A tryptophan on a beta strand, with a tyrosine on a neighbouring helix, marked the largely hydrophobic site on this target, a SnoaL-like domain-containing protein from Actinomycetes. The design set against it was a 67-residue minibinder. Every structure and every effect of a mutation described here came from computational prediction, and none was measured.

Target sequence: MDGMVATLATDVELVSPISGRMVFRGRDDLRVLLAAIYGSLRELKWADAVGDATVAVAVSEGNVAGIRITDALVFDLDESGQIRRLRPHLRPLLAIIVFTAMLGPKMARHLGVVRRALSRP

Starting binder sequence: MAPLSKRERIERQRRRLRIAELLLRFAEGYRKENGPKGPFDDDLIADVREWVRRQREALEAIEAAPQ

In silico complex, binder last:
Amino acid sequence: MDGMVATLATDVELVSPISGRMVFRGRDDLRVLLAAIYGSLRELKWADAVGDATVAVAVSEGNVAGIRITDALVFDLDESGQIRRLRPHLRPLLAIIVFTAMLGPKMARHLGVVRRALSRP
Amino acid sequence: MAPLSKRERIERQRRRLRIAELLLRFAEGYRKENGPKGPFDDDLIADVREWVRRQREALEAIEAAPQ
């Protein structure tokens, strides 16, 4: 299993930057979500990363619909070094609003993914 | 505020290298799966590869130092 999903733990989680109650889980759902996310981003550049064996933070800049967005993406790593949890921390507010508006229609085609993210396991 | 030992410097640099390698695998994996168009373009991949190379060289330099 090559590709982006191979870096993710089988029980990977992504915590929505909009609400802590919205958590996407599992490689299949994250494949859908990450494709929508990165399909909306342009001019991505990773500036730096710091961390230790269990937590890494990657700082990035990008562009959504002509608006600059920045992210301090926290990677929680498992014992094998795979990504167990992604916690994005985005700014500024206007960019988040625009990004969410772009993602909404893309995710509407995947209502199961959204419903599962809003449901407690 | 004590200075890091050689062993502590090696461990820190290994973590930095692992993080850079993880990010490279993530970016190359996305590109392999979704093609060359998108945010993980040639420039980003080249930048991350260079970043990995620098982390590897830094580790080697620490390992070669006498103390």

The binder met target Trp46, Tyr38 and their surroundings with two helices and the loop between them. Each trial was compared with the parent, meaning the best design up to that point.

In the first trial, the loop variant Pro39Tyr had lower predicted affinity than the parent. The proline had rested against target Tyr38, Leu41 and Leu44. With tyrosine the binder could not be placed reliably, perhaps because the ring needed more room than the site offered.

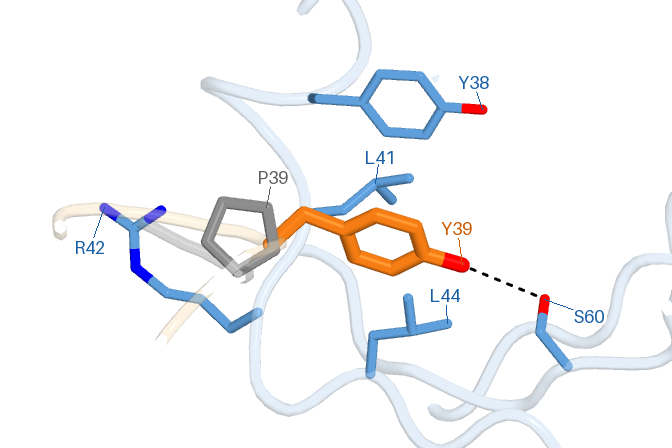
Pro39Tyr near target Tyr38, Leu41 and Leu44, with the old side chain gray, the new one orange and target residues blue. In every panel, a dashed line is a polar contact in that particular model; a bond that most other predictions lack is treated as absent in the text.

Pro39Ala greatly strengthened predicted binding and became the parent. Alanine kept the proline's packing and added backbone-to-backbone hydrogen bonds with target Tyr38 and Leu41, while binder Tyr30 gained hydrogen bonds to the backbone of target Ala35 and Gly39. Proline has no amide hydrogen to donate, so alanine probably helped by supplying one without adding bulk.

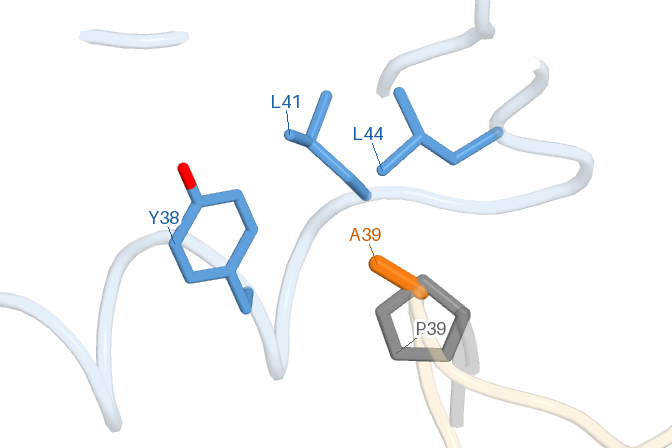
Pro39Ala beside target Tyr38, Leu41 and Leu44.

Introducing Arg15Phe and Leu23Tyr into the first helix lowered predicted binding sharply. Phe15 extended the arginine's contact with target Asp52 to Gly51 and Ala53, but Tyr23 lost target Ala58 and Phe75, keeping only Trp46. Binder Ala27 and Phe40 also came away from that tryptophan. Tyrosine may have fitted poorly in the leucine's place, though neither mutation was tested alone.

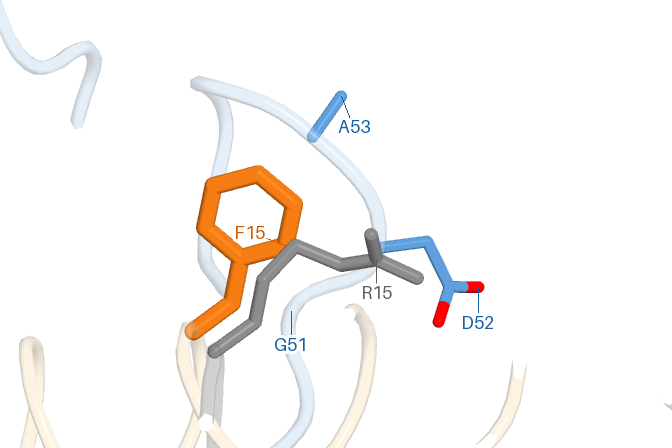
Arg15Phe beside target Gly51, Asp52 and Ala53.

Once Trp51Phe was in the second helix, modelled affinity was lower. The tryptophan had covered target Asp48 and Ala49, whereas the smaller ring reached only Ala49. Binder Arg16 gained a salt bridge to target Asp48 and a hydrogen bond to the Ala49 backbone, apparently too little to compensate.

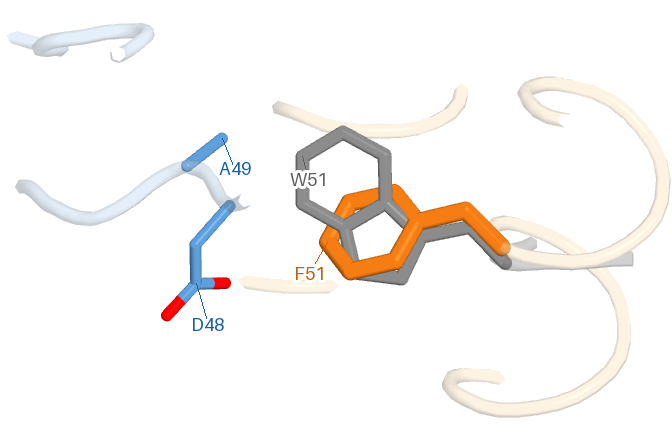
Trp51Phe beside target Asp48 and Ala49.

With Leu23Ile and Leu44Tyr, the binder was predicted to perform like the parent, which was retained. Ile23 held target Phe75 but lost Trp46 and Ala58, while Tyr44, in the second helix, still lay against the target's own Leu44. New contacts from binder Leu22 to target Phe75 and binder Trp51 to target Trp46 may have offset the losses.

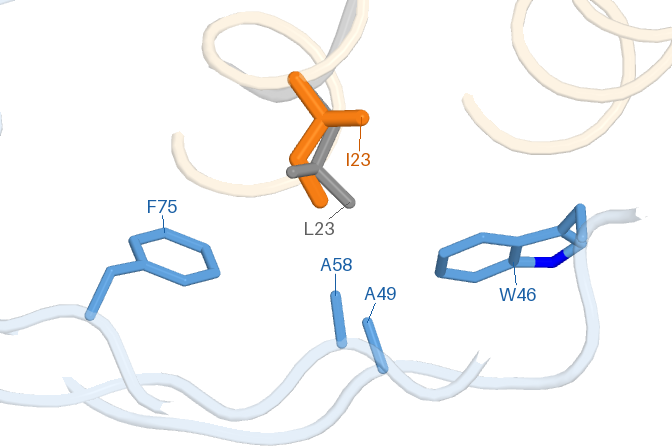
Leu23Ile among target Trp46, Ala49, Ala58 and Phe75.

The variant carrying Gly29Ala and Phe40Gln had far lower predicted affinity and no dependable placement. In the parent, Gly29 had made a backbone hydrogen bond with target Met4, and Phe40 had nestled against target Tyr38, Leu44 and Trp46. A polar amide would plausibly suit that hydrophobic patch less well, but the two effects could not be separated.

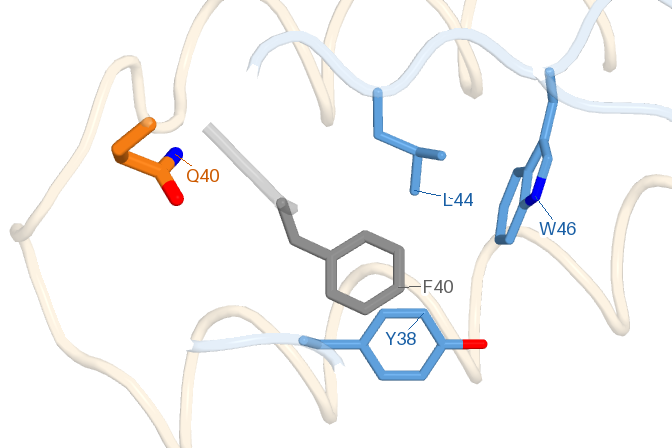
Phe40Gln laid onto the parent's pose, near target Tyr38, Leu44 and Trp46.

Ile19Thr left predicted binding about unchanged and was not kept. This first-helix position traded target Gly51 and Ala56 for Ala49, and binder Trp51 lost target Asp48. Threonine branches as isoleucine does, which may explain the tolerance.

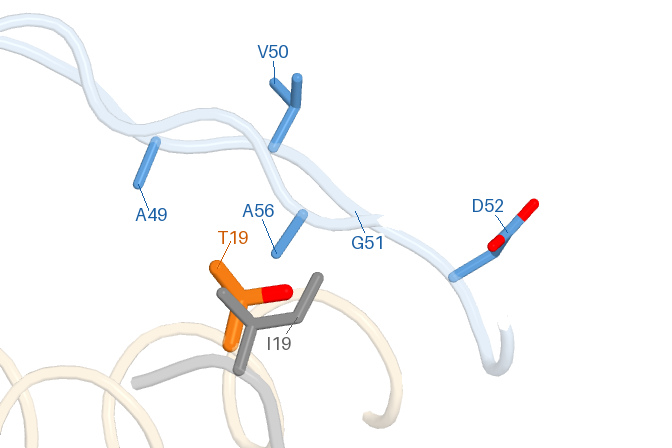
Ile19Thr near target Ala49, Gly51 and Ala56.

Introducing Leu22Asn lowered computed binding steeply and left the binder's position uncertain. From the first helix, the leucine had reached target Thr7, Leu77 and Ile83. Burying asparagine in such mostly nonpolar surroundings probably cost hydrogen bonds to water with little in return.

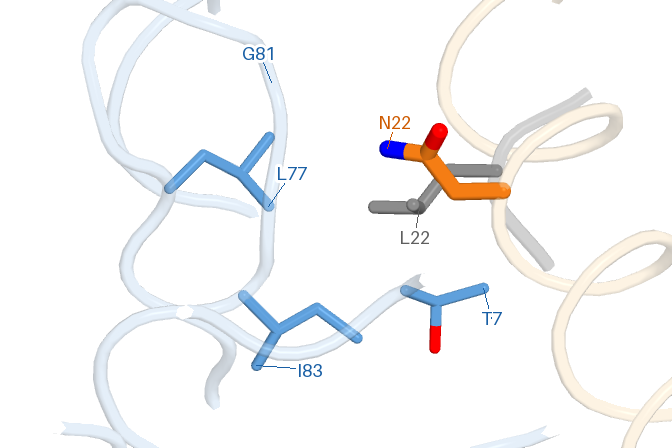
Leu22Asn near target Thr7, Leu77 and Ile83.

Once Lys32Arg and Ala39Arg were in the sequence, expected affinity was far lower, and no convincing complex emerged. Lys32 had only grazed target Asp2, whereas Ala39 had been hydrogen-bonded to the backbone of target Tyr38 and Leu41. Crowding at the loop seemed the likelier cause, although this trial did not isolate it.

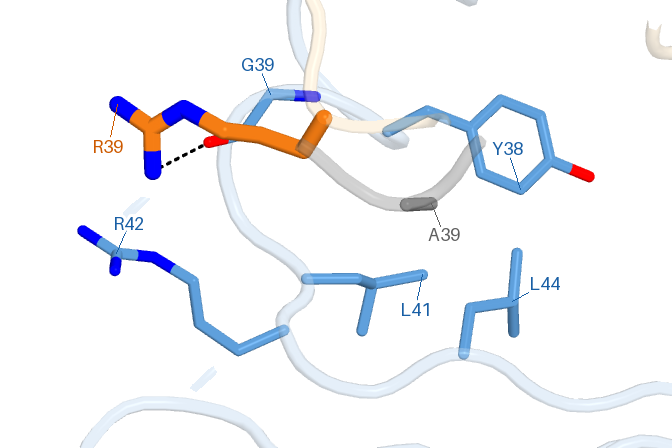
Ala39Arg near target Tyr38, Leu41, Arg42 and Leu44.

With Leu23Ala, the binder was predicted to underperform the parent. Alanine still touched target Trp46 but fell short of Ala58 and Phe75, probably leaving hydrophobic space unfilled. A new hydrogen bond from binder Trp51 to target Asp48 did not make up the difference.

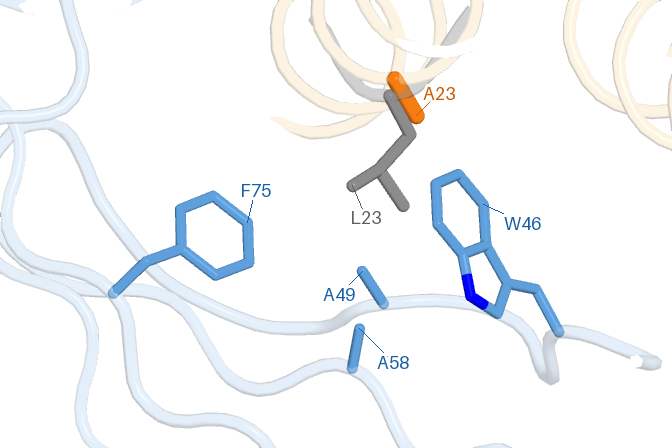
Leu23Ala among target Trp46, Ala58 and Phe75.

The first-helix variant Arg25Phe had lower modelled affinity than the parent. The arginine had merely brushed target Thr7, and the phenylalanine sat more fully against it, so the contacts did not explain the decline.

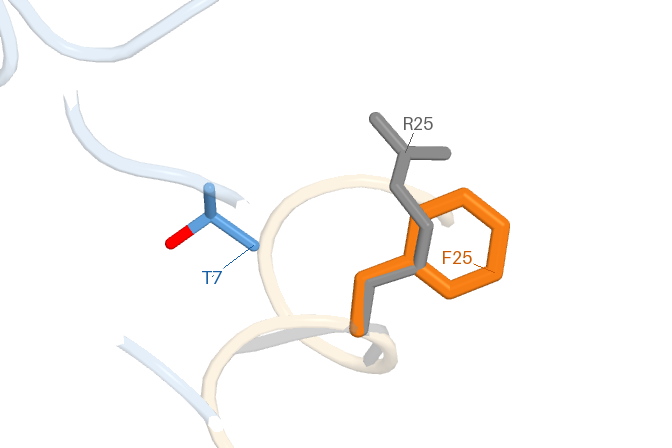
Arg25Phe beside target Thr7.

Gly29Lys with Tyr30Ile left predicted binding much as it was, and the parent stayed. Position 29 exchanged its backbone bond with target Met4 for packing against Leu8. Ile30 met target Leu34 and Tyr38 but lacked the tyrosine's hydrogen bonds. Binder Phe26 left target Met4 and gained Trp46 and Leu73, so repacking may have balanced the lost bonds.

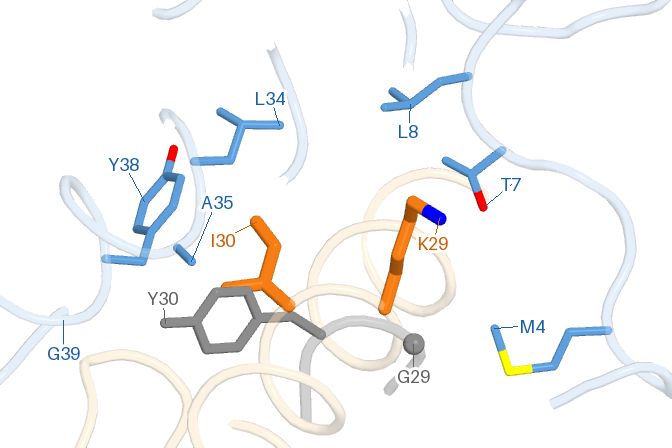
Tyr30Ile and Gly29Lys near target Met4, Leu8, Leu34 and Tyr38.

Introducing Ala39Met greatly lowered predicted binding, and the binder could no longer be positioned with confidence. Methionine is hydrophobic, like the target Tyr38, Leu41 and Leu44 around the alanine, so size was the probable obstacle. That reading also fitted the tyrosine and arginine variants.

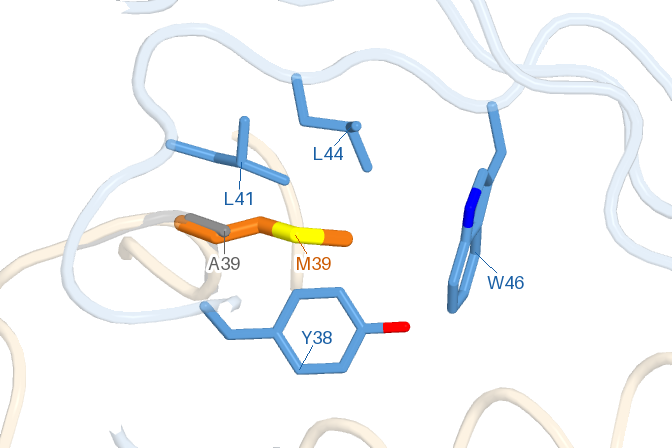
Ala39Met near target Tyr38, Leu41, Leu44 and Trp46.

Once Arg15His was in the sequence, predicted affinity was higher, and this variant became the parent. Histidine kept the contact with Asp52 in a target loop and added Ala53, while binder Arg16 formed a salt bridge with target Asp48. A compact ring may have lain against the loop better than a long, flexible chain. Phenylalanine had also widened this contact, with any benefit possibly masked by Leu23Tyr.

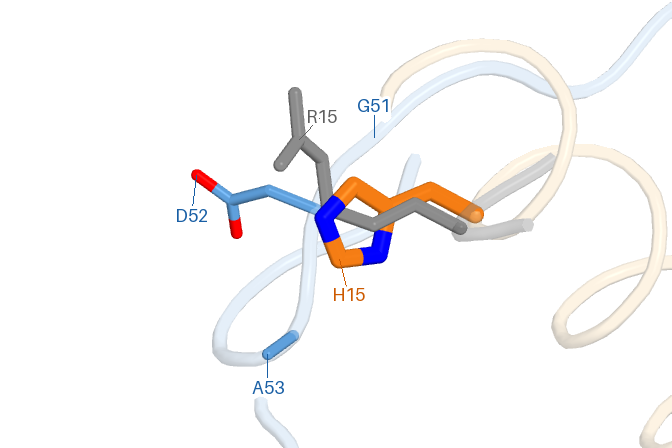
Arg15His beside target Gly51, Asp52 and Ala53.

With Leu44Gly and Trp51Phe, the binder was predicted to outperform the parent, and both mutations were carried forward. Gly44 all but lost contact with target Leu44, while Phe51 covered target Trp46, Asp48 and Ala49, as the tryptophan had in this parent. Binder Ile19 gained target Ala49 and Phe75, and binder Arg16 gained target Val50, although other first-helix contacts lapsed. Because Trp51Phe alone had been unfavorable, its effect seemed to depend on context, perhaps His15 or room that the glycine left for the helices to resettle.

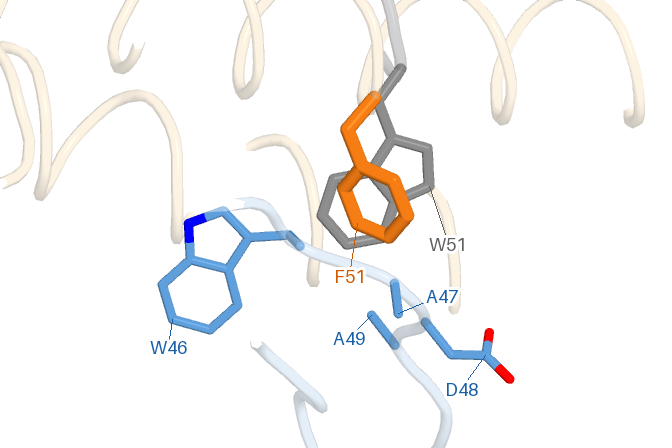
Trp51Phe beside target Trp46, Asp48 and Ala49.

The variant combining Phe26Gln and Gly29Ile had lower computed affinity than the parent. Phe26 had filled the space by target Met4, Leu34 and Tyr38, and glutamine instead made hydrogen bonds to target Thr7 and Tyr38. Ile29 pressed on target Gly3 and Met4, which the glycine had only skimmed. The polar bonds may have been a poor exchange for aromatic packing, but either mutation could have been responsible.

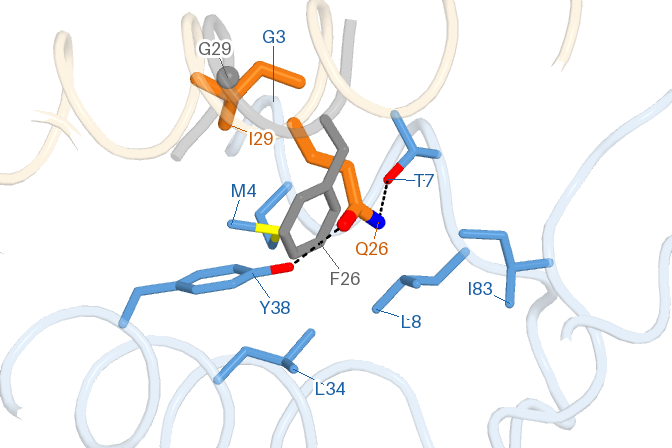
Phe26Gln and Gly29Ile near target Gly3, Met4, Thr7, Leu34 and Tyr38.

Phe40Ile severely weakened predicted binding. Isoleucine kept target Leu44 and gained Trp46 but lost Tyr38. Binder Ala39 made new backbone bonds with target Glu43 and Leu44, and binder Tyr30 lost its hold on target Ala35. The flat ring had probably set the loop's position in a way that a branched side chain could not.

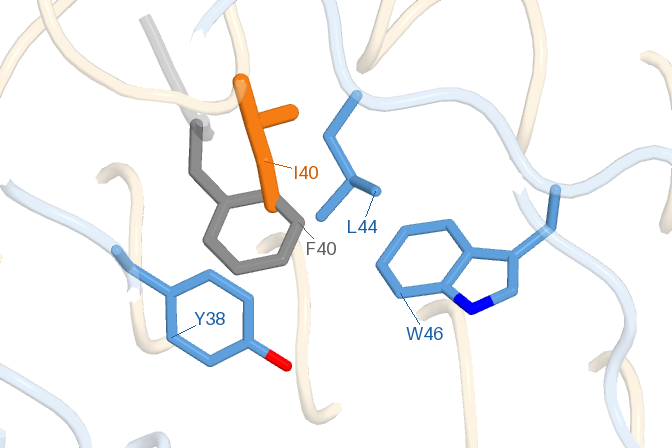
Phe40Ile among target Tyr38, Leu44 and Trp46.

The best design overall carried Arg15His, Pro39Ala, Leu44Gly and Trp51Phe. It ranked far above the start in predicted binding, and its interface was modelled with confidence.

Final binder sequence: MAPLSKRERIERQRHRLRIAELLLRFAEGYRKENGPKGAFDDDGIADVREFVRRQREALEAIEAAPQ

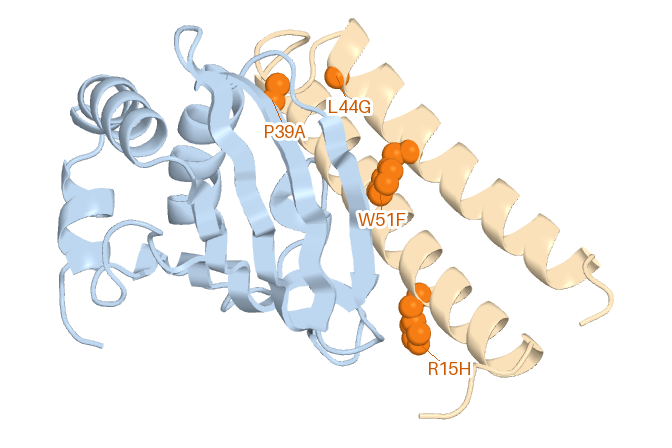
The final complex, with the target pale blue, the binder pale orange and side chains that differ from the start as orange spheres.

The predictions most clearly favored a binder loop fitted closely to target Tyr38, Leu41 and Leu44, with a small residue capable of backbone hydrogen bonding at position 39 and phenylalanine at 40. On the first helix, they favored leucine at 22 against target Thr7, Phe75 and Ile83, a leucine-sized hydrophobe at 23 near target Trp46, and histidine at 15 by target Asp52. Support for Phe26 came only from a paired change, and binder positions 19 and 30 tolerated the alternatives tried. Binder Arg16 and Glu33 made salt bridges with target Asp48 and Arg31, though neither was varied. On the second helix, an aromatic ring at 51 covered the target strand around Asp48, with phenylalanine favored only alongside Gly44 and His15.

The binder choices that the predictions disfavored were proline or a bulky side chain at 39, loss of the ring at 40, a polar amide at 22, truncation at 23 and phenylalanine at 25.